# Reading a nanobody interface one mutation at a time: the DUF7848 domain-containing protein

The target is the DUF7848 domain-containing protein from *Streptomyces shenzhenensis*.

Target sequence: MTAVVRTAAYPALTSRITLDDLPVRRWVECANCIESQDIEHTTEAEAWAEEHHDAHPGHSRFRIVRQTGWRIDPSAEAICGATTLLPLTFIELEKRVVGVDWTGVVVTCDDEPHAGPNHCGPLVIDGQHKGTYHWTASAP

Starting nanobody sequence: EVKLVESGGGLVQPGGSLRLSCAASGSIPILDIMGWYRQTPGKQRDLVADIESDGPIIYGDSVKGRFTISRDNTKNTVYLQMNSLKPEDTAVYYCYGFLFGKAVYWGQGTQVTVSS

Predicted starting complex, target first:
Amino acid sequence: MTAVVRTAAYPALTSRITLDDLPVRRWVECANCIESQDIEHTTEAEAWAEEHHDAHPGHSRFRIVRQTGWRIDPSAEAICGATTLLPLTFIELEKRVVGVDWTGVVVTCDDEPHAGPNHCGPLVIDGQHKGTYHWTASAP
Amino acid sequence: EVKLVESGGGLVQPGGSLRLSCAASGSIPILDIMGWYRQTPGKQRDLVADIESDGPIIYGDSVKGRFTISRDNTKNTVYLQMNSLKPEDTAVYYCYGFLFGKAVYWGQGTQVTVSS
């Protein structure tokens, strides 16, 4: 990540940055002490600041703060990529229950790259998504 | 003869949880696969989940991330933890078990109703 030169009041979105759905929080705070109050509207901030100043006459400076979340999107090019064959047990079961032959079906782990042996990927048969298959790779 | 005995169904509010159990009765080998299908009247039956004795699992698309299947091989018993239940999950849930090269066994079904 290179340093971003800002020409606006808020960060410019890059191709890898998406606004996040994190809860938005807004508050008024005193600049002279640690007290603050969560607010929904500017009028609440004004009322709180006036009341706070009346109780603490030396406290005359205030800020309204708004939190906005954002994240860097992970690369769409990287996945785990581990594969497995669907076991004969599941293949025979599906033949008996549904009458369909799933011989030779391969499942690919499409999670983000990871070090652990637990994998999971879409079970796709004849171009149709049938479910999600979970397996554990053999340990040495 | 192998008999599958289901338990844990019932009525629950949307967003609630239920845990289904299904035990194979009799003196039989550990079932290779145990799992659940569900049936809503007027709709095709729907794979919920199944699990092999040595660990591999298939989850159906309609339950992704909300249900967890597990089993206890010493008891020949399968469990289904159902969280974040929705009205669409209302169905009869049928337990099944499979012995490779032998047969598929079915339970009688247990009703799950998700209603506000």
């Amino acid at each position: 990540m290179t340093a971003v030169v800002r020409t606006a009041a808020y960060p410019a979105l890059t191709s890898r940055i998406t606004l996040d759905d994190l809860p938005v929080r807004r508050w008024v705070e005193c600049a002279n002490c640690i007290e603050s109050q969560d607010i929904e509207h500017t009028t609440e901030a004004e009322a709180w600041a006036e009341e706070h100043h009346d109780a603490h006459p030396g406290h005359s400076r205030f800020r309204i703060v708004r939190q906005t979340g954002w994240r860097i999107d992970p690369s769409a090019e990287a996945i785990c990529g581990a594969t497995t064959l669907l076991p004969l047990t599941f293949i025979e079961l599906e033949k008996r229950v549904v009458g369909v032959d799933w011989t030779g079906v391969v499942v690919t782990c499409d999670d983000e790259p990871h070090a652990g042996p637990n994998h999971c990927g879409p079970l796709v048969i004849d171009g149709q998504h049938k479910g999600t298959y979970h397996w554990t790779a053999s340990a040495p | 003869e192998v008999k599958l005995v289901e338990s844990g169904g019932g009525l629950v509010q949307p967003g609630g949880s239920l845990r289904l159990s299904c035990a194979a009765s009799g003196s039989i080998p550990i079932l290779d696969i145990m799992g659940w299908y569900r049936q809503t009247p007027g709709k095709q039956r729907d794979l919920v989940a199944d699990i092999e004795s040595d660990g591999p699992i298939i989850y159906g698309d309609s339950v992704k991330g909300r249900f967890t299947i597990s089993r206890d091989n010493t008891k020949n018993t399968v469990y289904l933890q159902m969280n974040s239940l929705k009205p669409e999950d209302t169905a009869v849930y049928y337990c099944y078990g499979f012995l490779f090269g032998k047969a598929v066994y079915w339970g009688q079904g247990t009703q799950v109703t998700v209603s506000s």

The structures and the changes in binding described below were all computed by a model; none of them was measured in an experiment.

## Round 1: P56G

Binder residues are numbered straight along the chain, not by an antibody scheme. The baseline is the best design so far, which here means the starting nanobody. P56 sat in CDR2, the second of the three variable loops, and its ring rested against the target's Y133. The mutation P56G replaced it with glycine, which has no side chain.

P56G was predicted to strengthen binding, and it became part of the baseline. G56 only grazed the target's F90, Y133 and H134, while the binder's E52, nearby in the same loop, now also lay against the target's P87. Contact at position 56 itself shrank, so contacts there do not account for the gain. One possible reason is that glycine, being small and flexible, let the loop settle more comfortably.

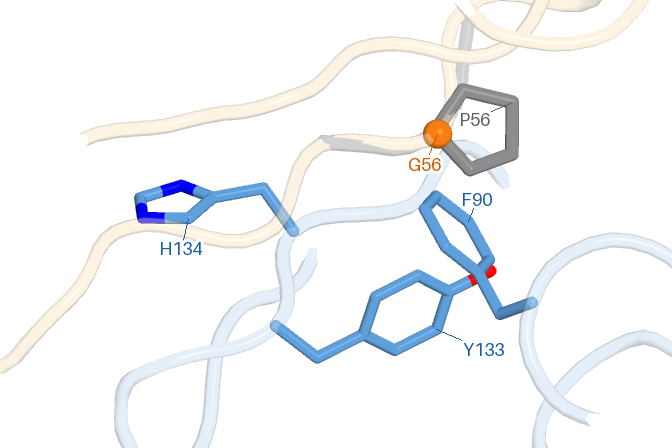
P56G in close-up, with the old side chain in gray, the new one in orange and the target's F90, Y133 and H134 in blue. Dashes in these pictures mark polar contacts in a single prediction; the text counts only contacts that most of the models share.

## Round 2: I58V/F98V

This round changed two loops at once. I58, in CDR2, lay against the target's F90, L123 and Y133. F98, in CDR3, covered the target's T89, E92, L93 and R96. Both became valine, which is nonpolar but smaller than either original.

The pair ranked far worse than the baseline, which stayed as it was. V58 kept F90 and Y133 but lost L123, and V98 held no lasting contact with the target. Elsewhere, the binder's I33 came away from L93 and D50 from F90, though E52 gained a hydrogen bond to Y133. The likely reason is lost nonpolar bulk, but this round cannot say which valine mattered more.

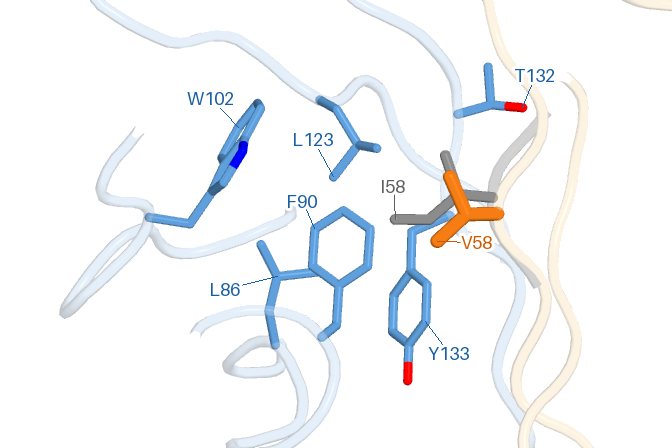
I58V in close-up, with the target's L86, F90, W102, L123, T132 and Y133.

## Round 3: I57N

I57 sat in CDR2 beside the target's H134, and the two residues were joined by a hydrogen bond between their backbones. I57N swapped a nonpolar side chain for a polar one.

The mutation was predicted to be neutral, and the baseline did not change. N57 kept the backbone hydrogen bond, and its side chain also rested against H134. Because that bond does not involve the side chain, it probably survives many substitutions here.

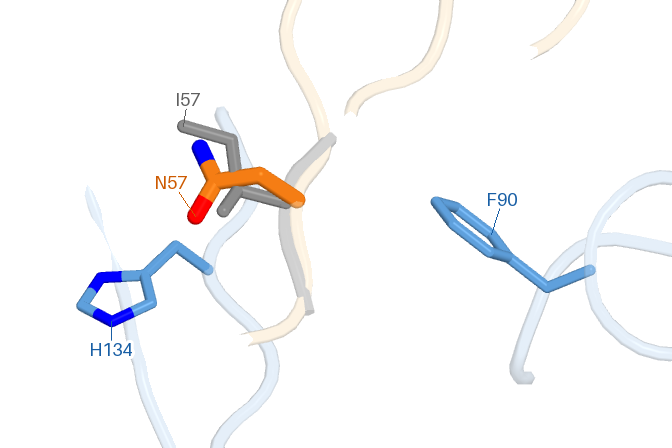
I57N in close-up, with the old binder laid onto the new pose and the target's F90 and H134 shown.

## Round 4: I57R/G101Q

Position 57 changed again, this time to a long, positively charged arginine. With it came G101Q in CDR3, where G101 had only brushed the target's R96.

By the score, the double mutant was level with the baseline and was not carried forward. R57 preserved the backbone bond to H134 and lay against that residue, while Q101 touched R96 as lightly as glycine had. The simplest inference is that neither side chain found much new to hold, although two small opposing effects could also cancel out.

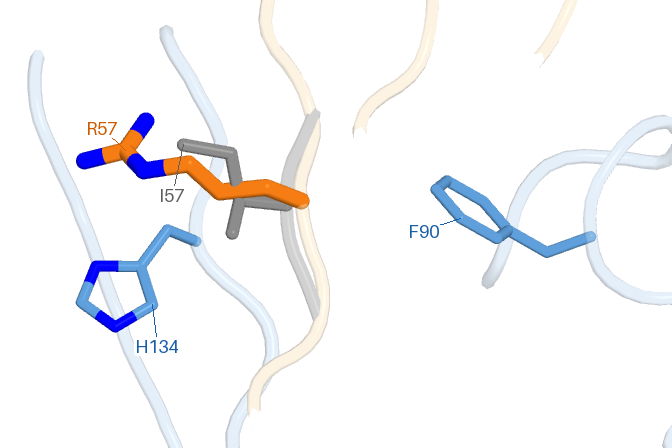
I57R in close-up, with the target's F90 and H134.

## Round 5: E52D/Y96P

E52, in CDR2, made a hydrogen bond to the target's T89 and lay against P87 and F90. Y96, in CDR3, rested on L93. E52D kept the negative charge on a shorter side chain, and Y96P exchanged an aromatic ring for a compact proline.

The pair was superior to the baseline by the score and replaced it. Yet D52 touched only F90, and P96 had no lasting contact. The binder's Y37 and L47 moved against the target's E94, while K102 lost its backbone hydrogen bond to R96 and V104 its contact with V97. On balance, these contacts do not explain the improvement, and the round does not show which mutation deserves the credit.

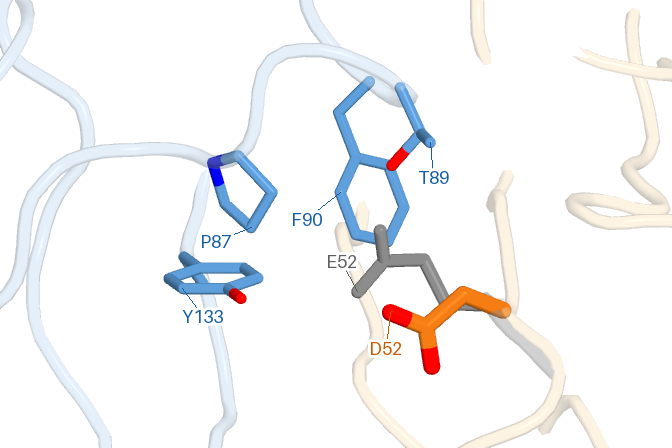
E52D in close-up, with the target's P87, T89, F90 and Y133.

## Round 6: Y59S

Y59, in CDR2, paired with the target's T132 through backbone hydrogen bonding, and its side chain lay against H134. Y59S removed the aromatic ring and left a small polar group.

Predicted binding was essentially unchanged, so the baseline stood. S59 kept the backbone pairing with T132 but gave up H134, and the neighboring I58 picked up a contact with L86. This suggests that the tyrosine ring had been adding little beyond what the backbone already supplied.

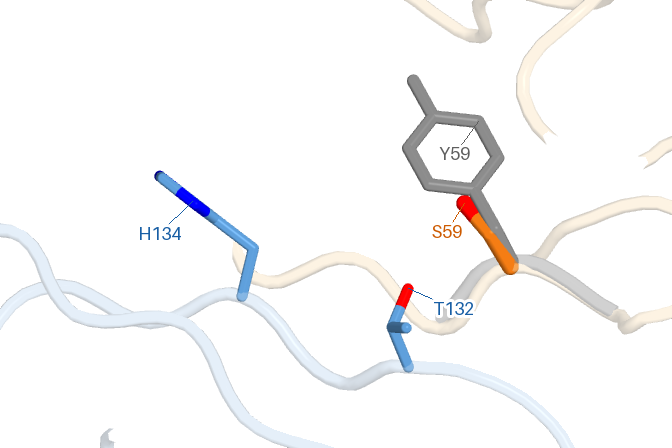
Y59S in close-up, with the target's T132 and H134.

## Round 7: D50F/F100L

D50, in CDR2, touched the target's F90 but also sat close to E94, which carries the same negative charge. F100, in CDR3, lay against L88, T89 and E92. D50F put a large aromatic ring in place of the charge, and F100L put a smaller, nonaromatic side chain in place of a ring.

The double mutant was predicted to weaken binding and was set aside. F50 did reach F90 and L93, and L100 kept L88 and E92 but lost T89. Around them, D52 lost F90 and I58 lost L123. Perhaps the bulky F50 crowded its neighbors, but F100L changed at the same time and may share the blame.

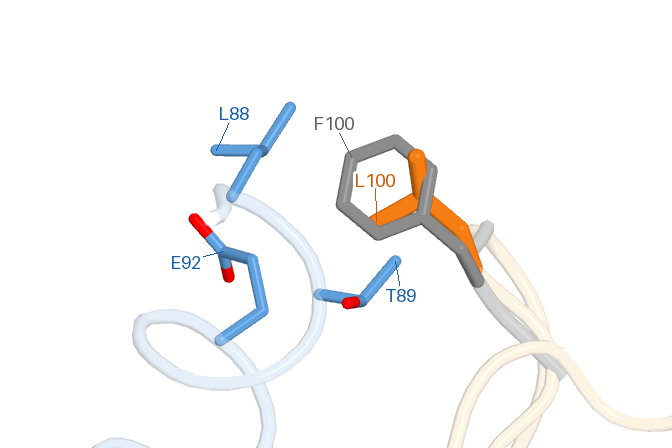
F100L in close-up, with the target's L88, T89 and E92.

## Round 8: I33F/F98Q

I33, in CDR1, rested against the target's T89, F90 and L93. F98 still covered T89, E92, L93 and R96. I33F introduced a larger, aromatic side chain, and F98Q a polar one.

This combination ranked far worse, leaving the baseline in place. F33 held T89 and L93 but not F90, while Q98 merely skimmed E92, L93 and R96. Polar glutamine is probably a poor partner for nonpolar L93, though the effect of I33F cannot be separated out here.

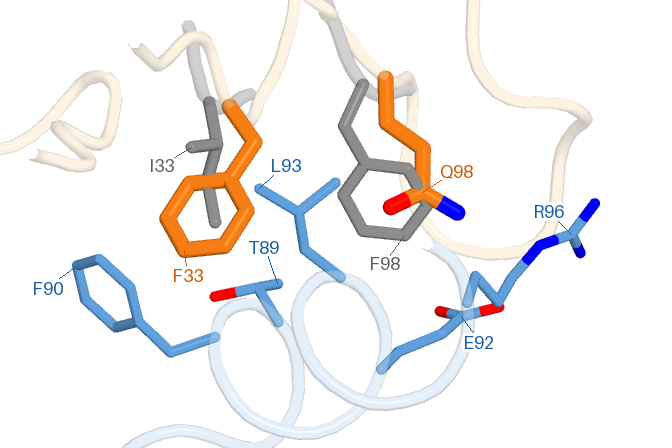
I33F and F98Q in close-up, with the target's T89, F90, E92, L93 and R96.

## Round 9: I33F/F98I

The same change at position 33 returned with a different partner. F98I kept position 98 nonpolar, replacing the ring with a smaller, branched side chain.

Again the pair was strongly inferior by the score, and the baseline was kept. F33 once more lost F90, and I98 held L93 and R96 but not T89 or E92. There were gains: Y37 reached L93, P96 reached V97, and K102 regained its backbone hydrogen bond to R96. Against them, F100 lost E92 and V104 lost L93. Since position 98 stayed nonpolar this time, the larger ring at 33 comes under suspicion, but the pair does not prove it.

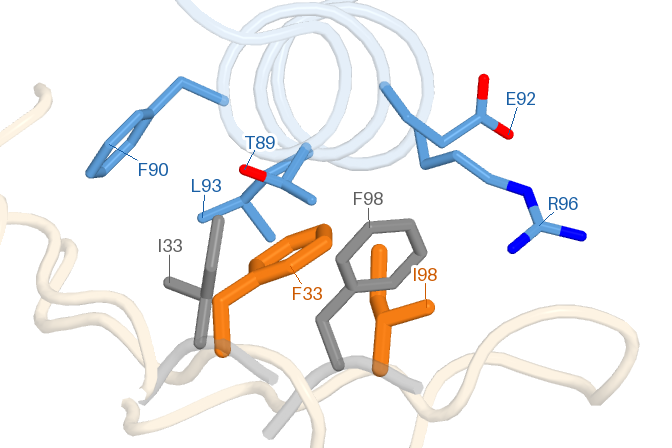
I33F and F98I in close-up, with the target's T89, F90, E92, L93 and R96.

## Round 10: I33E/Y59D

Here I33, lying on T89, F90 and L93, became a negatively charged glutamate. Y59, with its backbone pairing to T132 and its side chain against H134, became an aspartate.

The two together were predicted to be highly deleterious, and neither was adopted. On paper the contacts looked healthy: E33 kept all three neighbors and added a hydrogen bond to T89, while D59 kept its backbone pairing and formed a hydrogen bond to H134. A plausible reason for the loss is that a charge is costly against nonpolar F90 and L93. The round does not isolate that effect from Y59D.

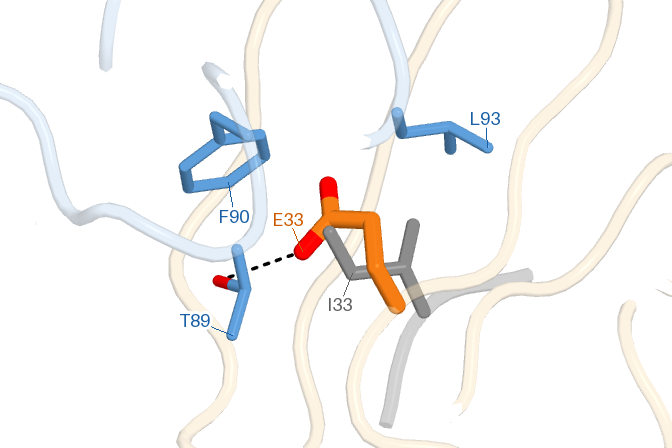
I33E in close-up, with the target's T89, F90 and L93.

## Round 11: I57M

I57, still bonded backbone to backbone with the target's H134, was changed to methionine, a flexible nonpolar residue.

I57M ranked about the same as the baseline, which was retained. M57 kept the backbone bond and laid its side chain against H134, much as asparagine and arginine had. The shared backbone bond is the likeliest reason all three were tolerated.

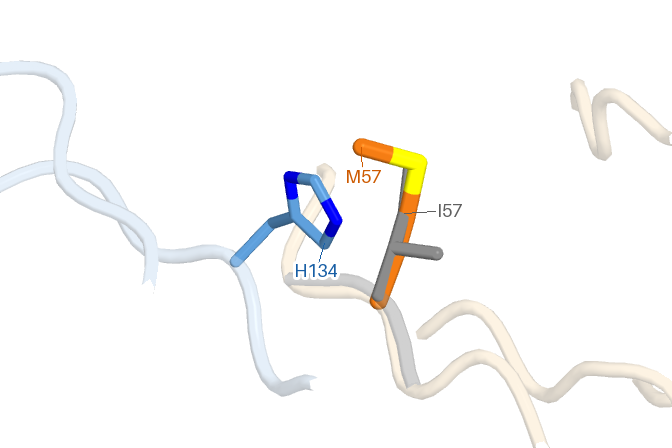
I57M in close-up, with the old binder laid onto the new pose and the target's H134 shown.

## Round 12: I58S/Y59N

Two adjacent CDR2 residues changed together. I58 filled the space against F90, L123 and Y133, and Y59 paired with T132 and lay against H134. I58S brought in a small polar side chain, and Y59N another polar one.

The pair was predicted to weaken binding severely, and the baseline held. The model could not place this variant reliably, so its contacts cannot be read. Serine's small size and polarity make it a likely poor substitute for isoleucine among nonpolar and aromatic neighbors, but Y59N may have contributed.

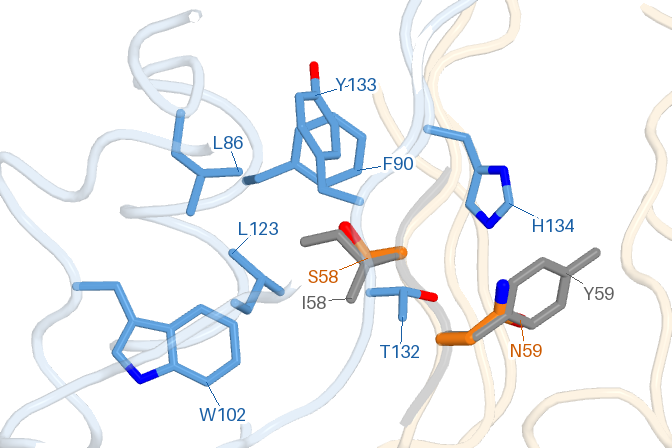
I58S and Y59N in close-up, with the variant laid onto the earlier design's pose and the target's L86, F90, W102, L123, T132, Y133 and H134 shown.

## Round 13: D50S/F98L

D50 still touched F90 while sitting near the like-charged E94, and F98 still spread over T89, E92, L93 and R96. D50S replaced the charge with a small polar group. F98L replaced the ring with a flexible nonpolar side chain.

The double mutant ranked better and became the new baseline. S50 kept F90, and L98 kept E92 and L93. Y37 gained L93, P96 gained V97, and D52 formed a hydrogen bond to T89, while F100 lost T89 and V104 lost L93. Relief of the repulsion between D50 and E94 is a reasonable explanation, but D50F had removed that charge too, in a pair that ranked worse, so size may also matter. The two mutations were not tested apart.

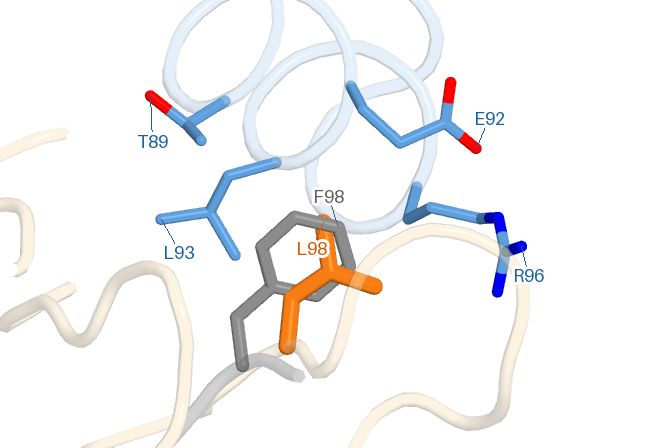
F98L in close-up, with the target's T89, E92, L93 and R96.

## Round 14: I33F

I33F now appeared alone, on the new baseline. As before, I33 rested against T89, F90 and L93.

By itself, the mutation was predicted to be strongly deleterious, and the baseline stayed put. F33 kept F90 and L93 but lost T89. L98 gained T89, whereas D52 lost its hydrogen bond to T89 and F100 its contact with E92. The larger aromatic ring probably does not fit the space that isoleucine fills.

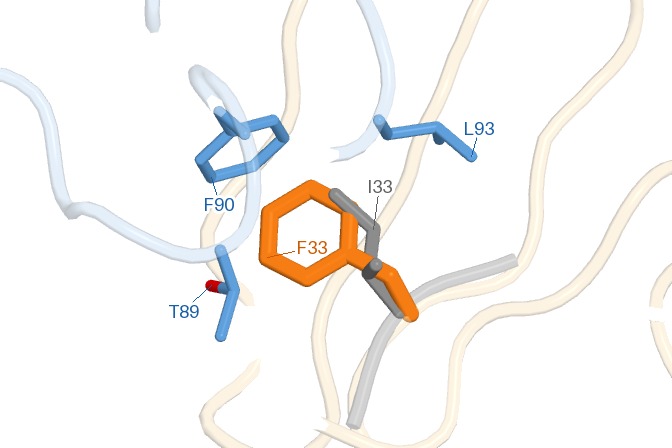
I33F in close-up, with the target's T89, F90 and L93.

## Round 15: I58L

I58 was changed to leucine, a nonpolar residue of the same size but a different shape. The isoleucine had lain against F90, L123 and Y133.

The model predicted no real difference, and the baseline was unchanged. L58 touched the same three residues. R45 gained V97, while the hydrogen bond from D52 to T89 and the one from K102's backbone to R96 disappeared. Similar size and nonpolar character probably explain why leucine served as well.

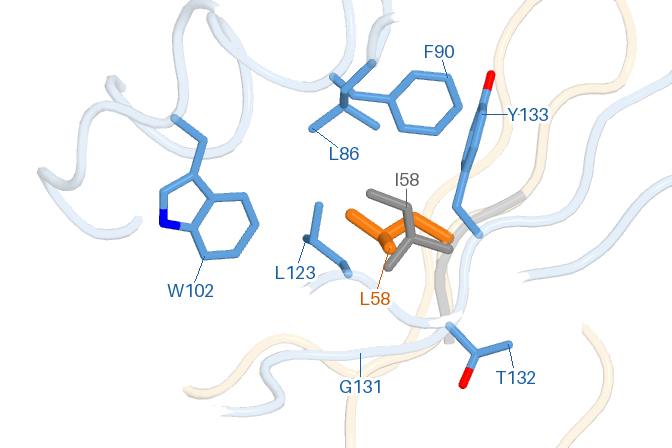
I58L in close-up, with the target's L86, F90, W102, L123, G131, T132 and Y133.

## Round 16: D32R/Y59T

D32, in CDR1, barely reached the target's T89, and D32R reversed its charge. Y59, with its backbone pairing to T132 and side chain on H134, became the smaller threonine.

Taken together, the mutations were predicted to be neutral and were not carried forward. R32 lay against T89, and T59 kept its backbone pairing but lost H134. D52 and F100 both gained T89, while D61 lost its backbone bonding and side-chain contact with K130. As with serine, keeping the backbone pairing at 59 seems to have been enough, though a pair can hide offsetting effects.

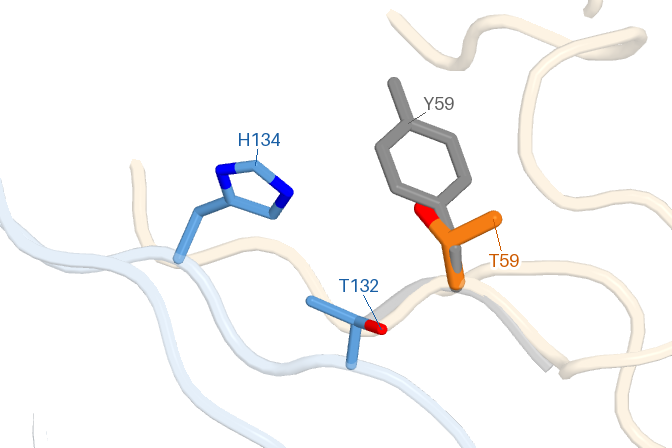
Y59T in close-up, with the target's T132 and H134.

## Round 17: I58V/K102D

Valine returned at position 58, where I58 lay against F90, L123 and Y133. Its partner, K102D, reversed a charge in CDR3, at a residue whose backbone was hydrogen-bonded to the target's R96.

This pair was on a par with the baseline and did not replace it. V58 kept all three contacts, and D102 kept the backbone bond. L47 gained the target's W102, and D52 and F100 gained T89. A bond made by the backbone need not depend on the side chain, which may be why the charge reversal did little.

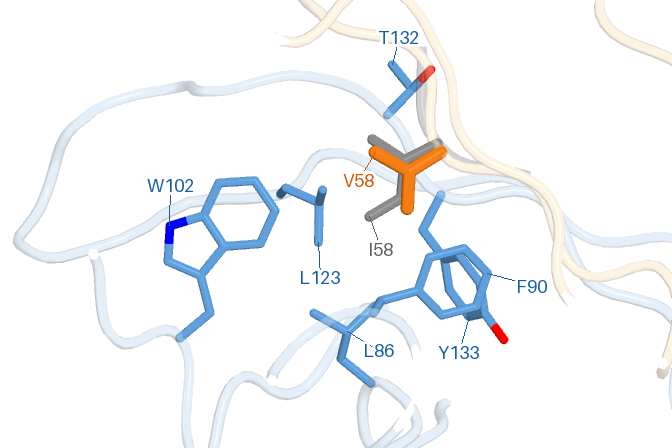
I58V in close-up, with the target's L86, F90, W102, L123, T132 and Y133.

## The best design

The best design overall was the one from round 13, which carries P56G, E52D, Y96P, D50S and F98L. It ranked far better than the starting nanobody, and its interface was modelled with confidence. Whether it binds in reality is unknown.

Final nanobody sequence: EVKLVESGGGLVQPGGSLRLSCAASGSIPILDIMGWYRQTPGKQRDLVASIDSDGGIIYGDSVKGRFTISRDNTKNTVYLQMNSLKPEDTAVYYCPGLLFGKAVYWGQGTQVTVSS

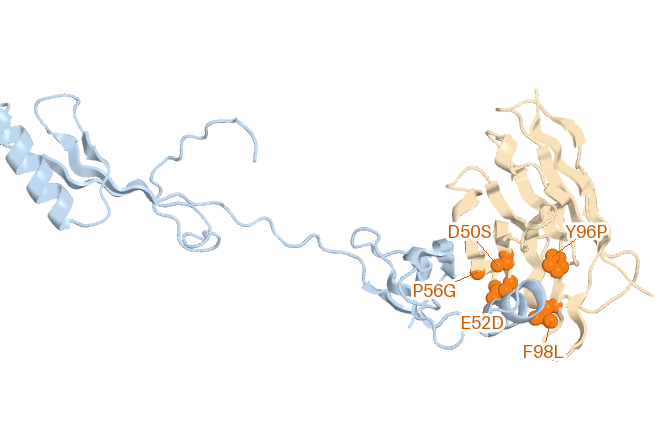
The whole final complex, with the target in pale blue, the binder in pale orange and the side chains that differ from the start as orange spheres.

## What this target wants from a binder

The predictions favor a compact, nonpolar center set against the target's helical residues T89, F90 and L93. Binder position 33 is the most demanding. Isoleucine is favored there, phenylalanine was strongly disfavored even alone, and glutamate fared badly in a pair. Position 58 also calls for a nonpolar side chain, to meet F90, L123 and Y133. Leucine was neutral alone and valine was neutral beside K102D, while serine appeared only in a failed pair.

Position 98 faces E92 and L93. Leucine is the favored choice, although it arrived with D50S. Valine, glutamine and isoleucine all appeared in pairs that ranked far worse, two of them alongside the harmful I33F. At position 50, near the target's E94, a small uncharged residue such as serine looks better than aspartate or a bulky phenylalanine, again judging only from pairs.

Along the strand edge at T132 and H134, the backbone seems to do most of the work. Position 57 accepted asparagine and methionine alone, and arginine in a pair. Position 59 accepted serine alone and threonine in a pair, though aspartate and asparagine appeared in pairs that failed. Glycine is favored at 56, while D52 and P96 are favored only as a pair.

The main things to avoid are extra bulk or charge at 33, polar replacements at 58 and 98, and negative charge close to E94. A longer list of contacts is not a reliable guide either: some favored mutations lost contacts, and some disfavored ones gained them.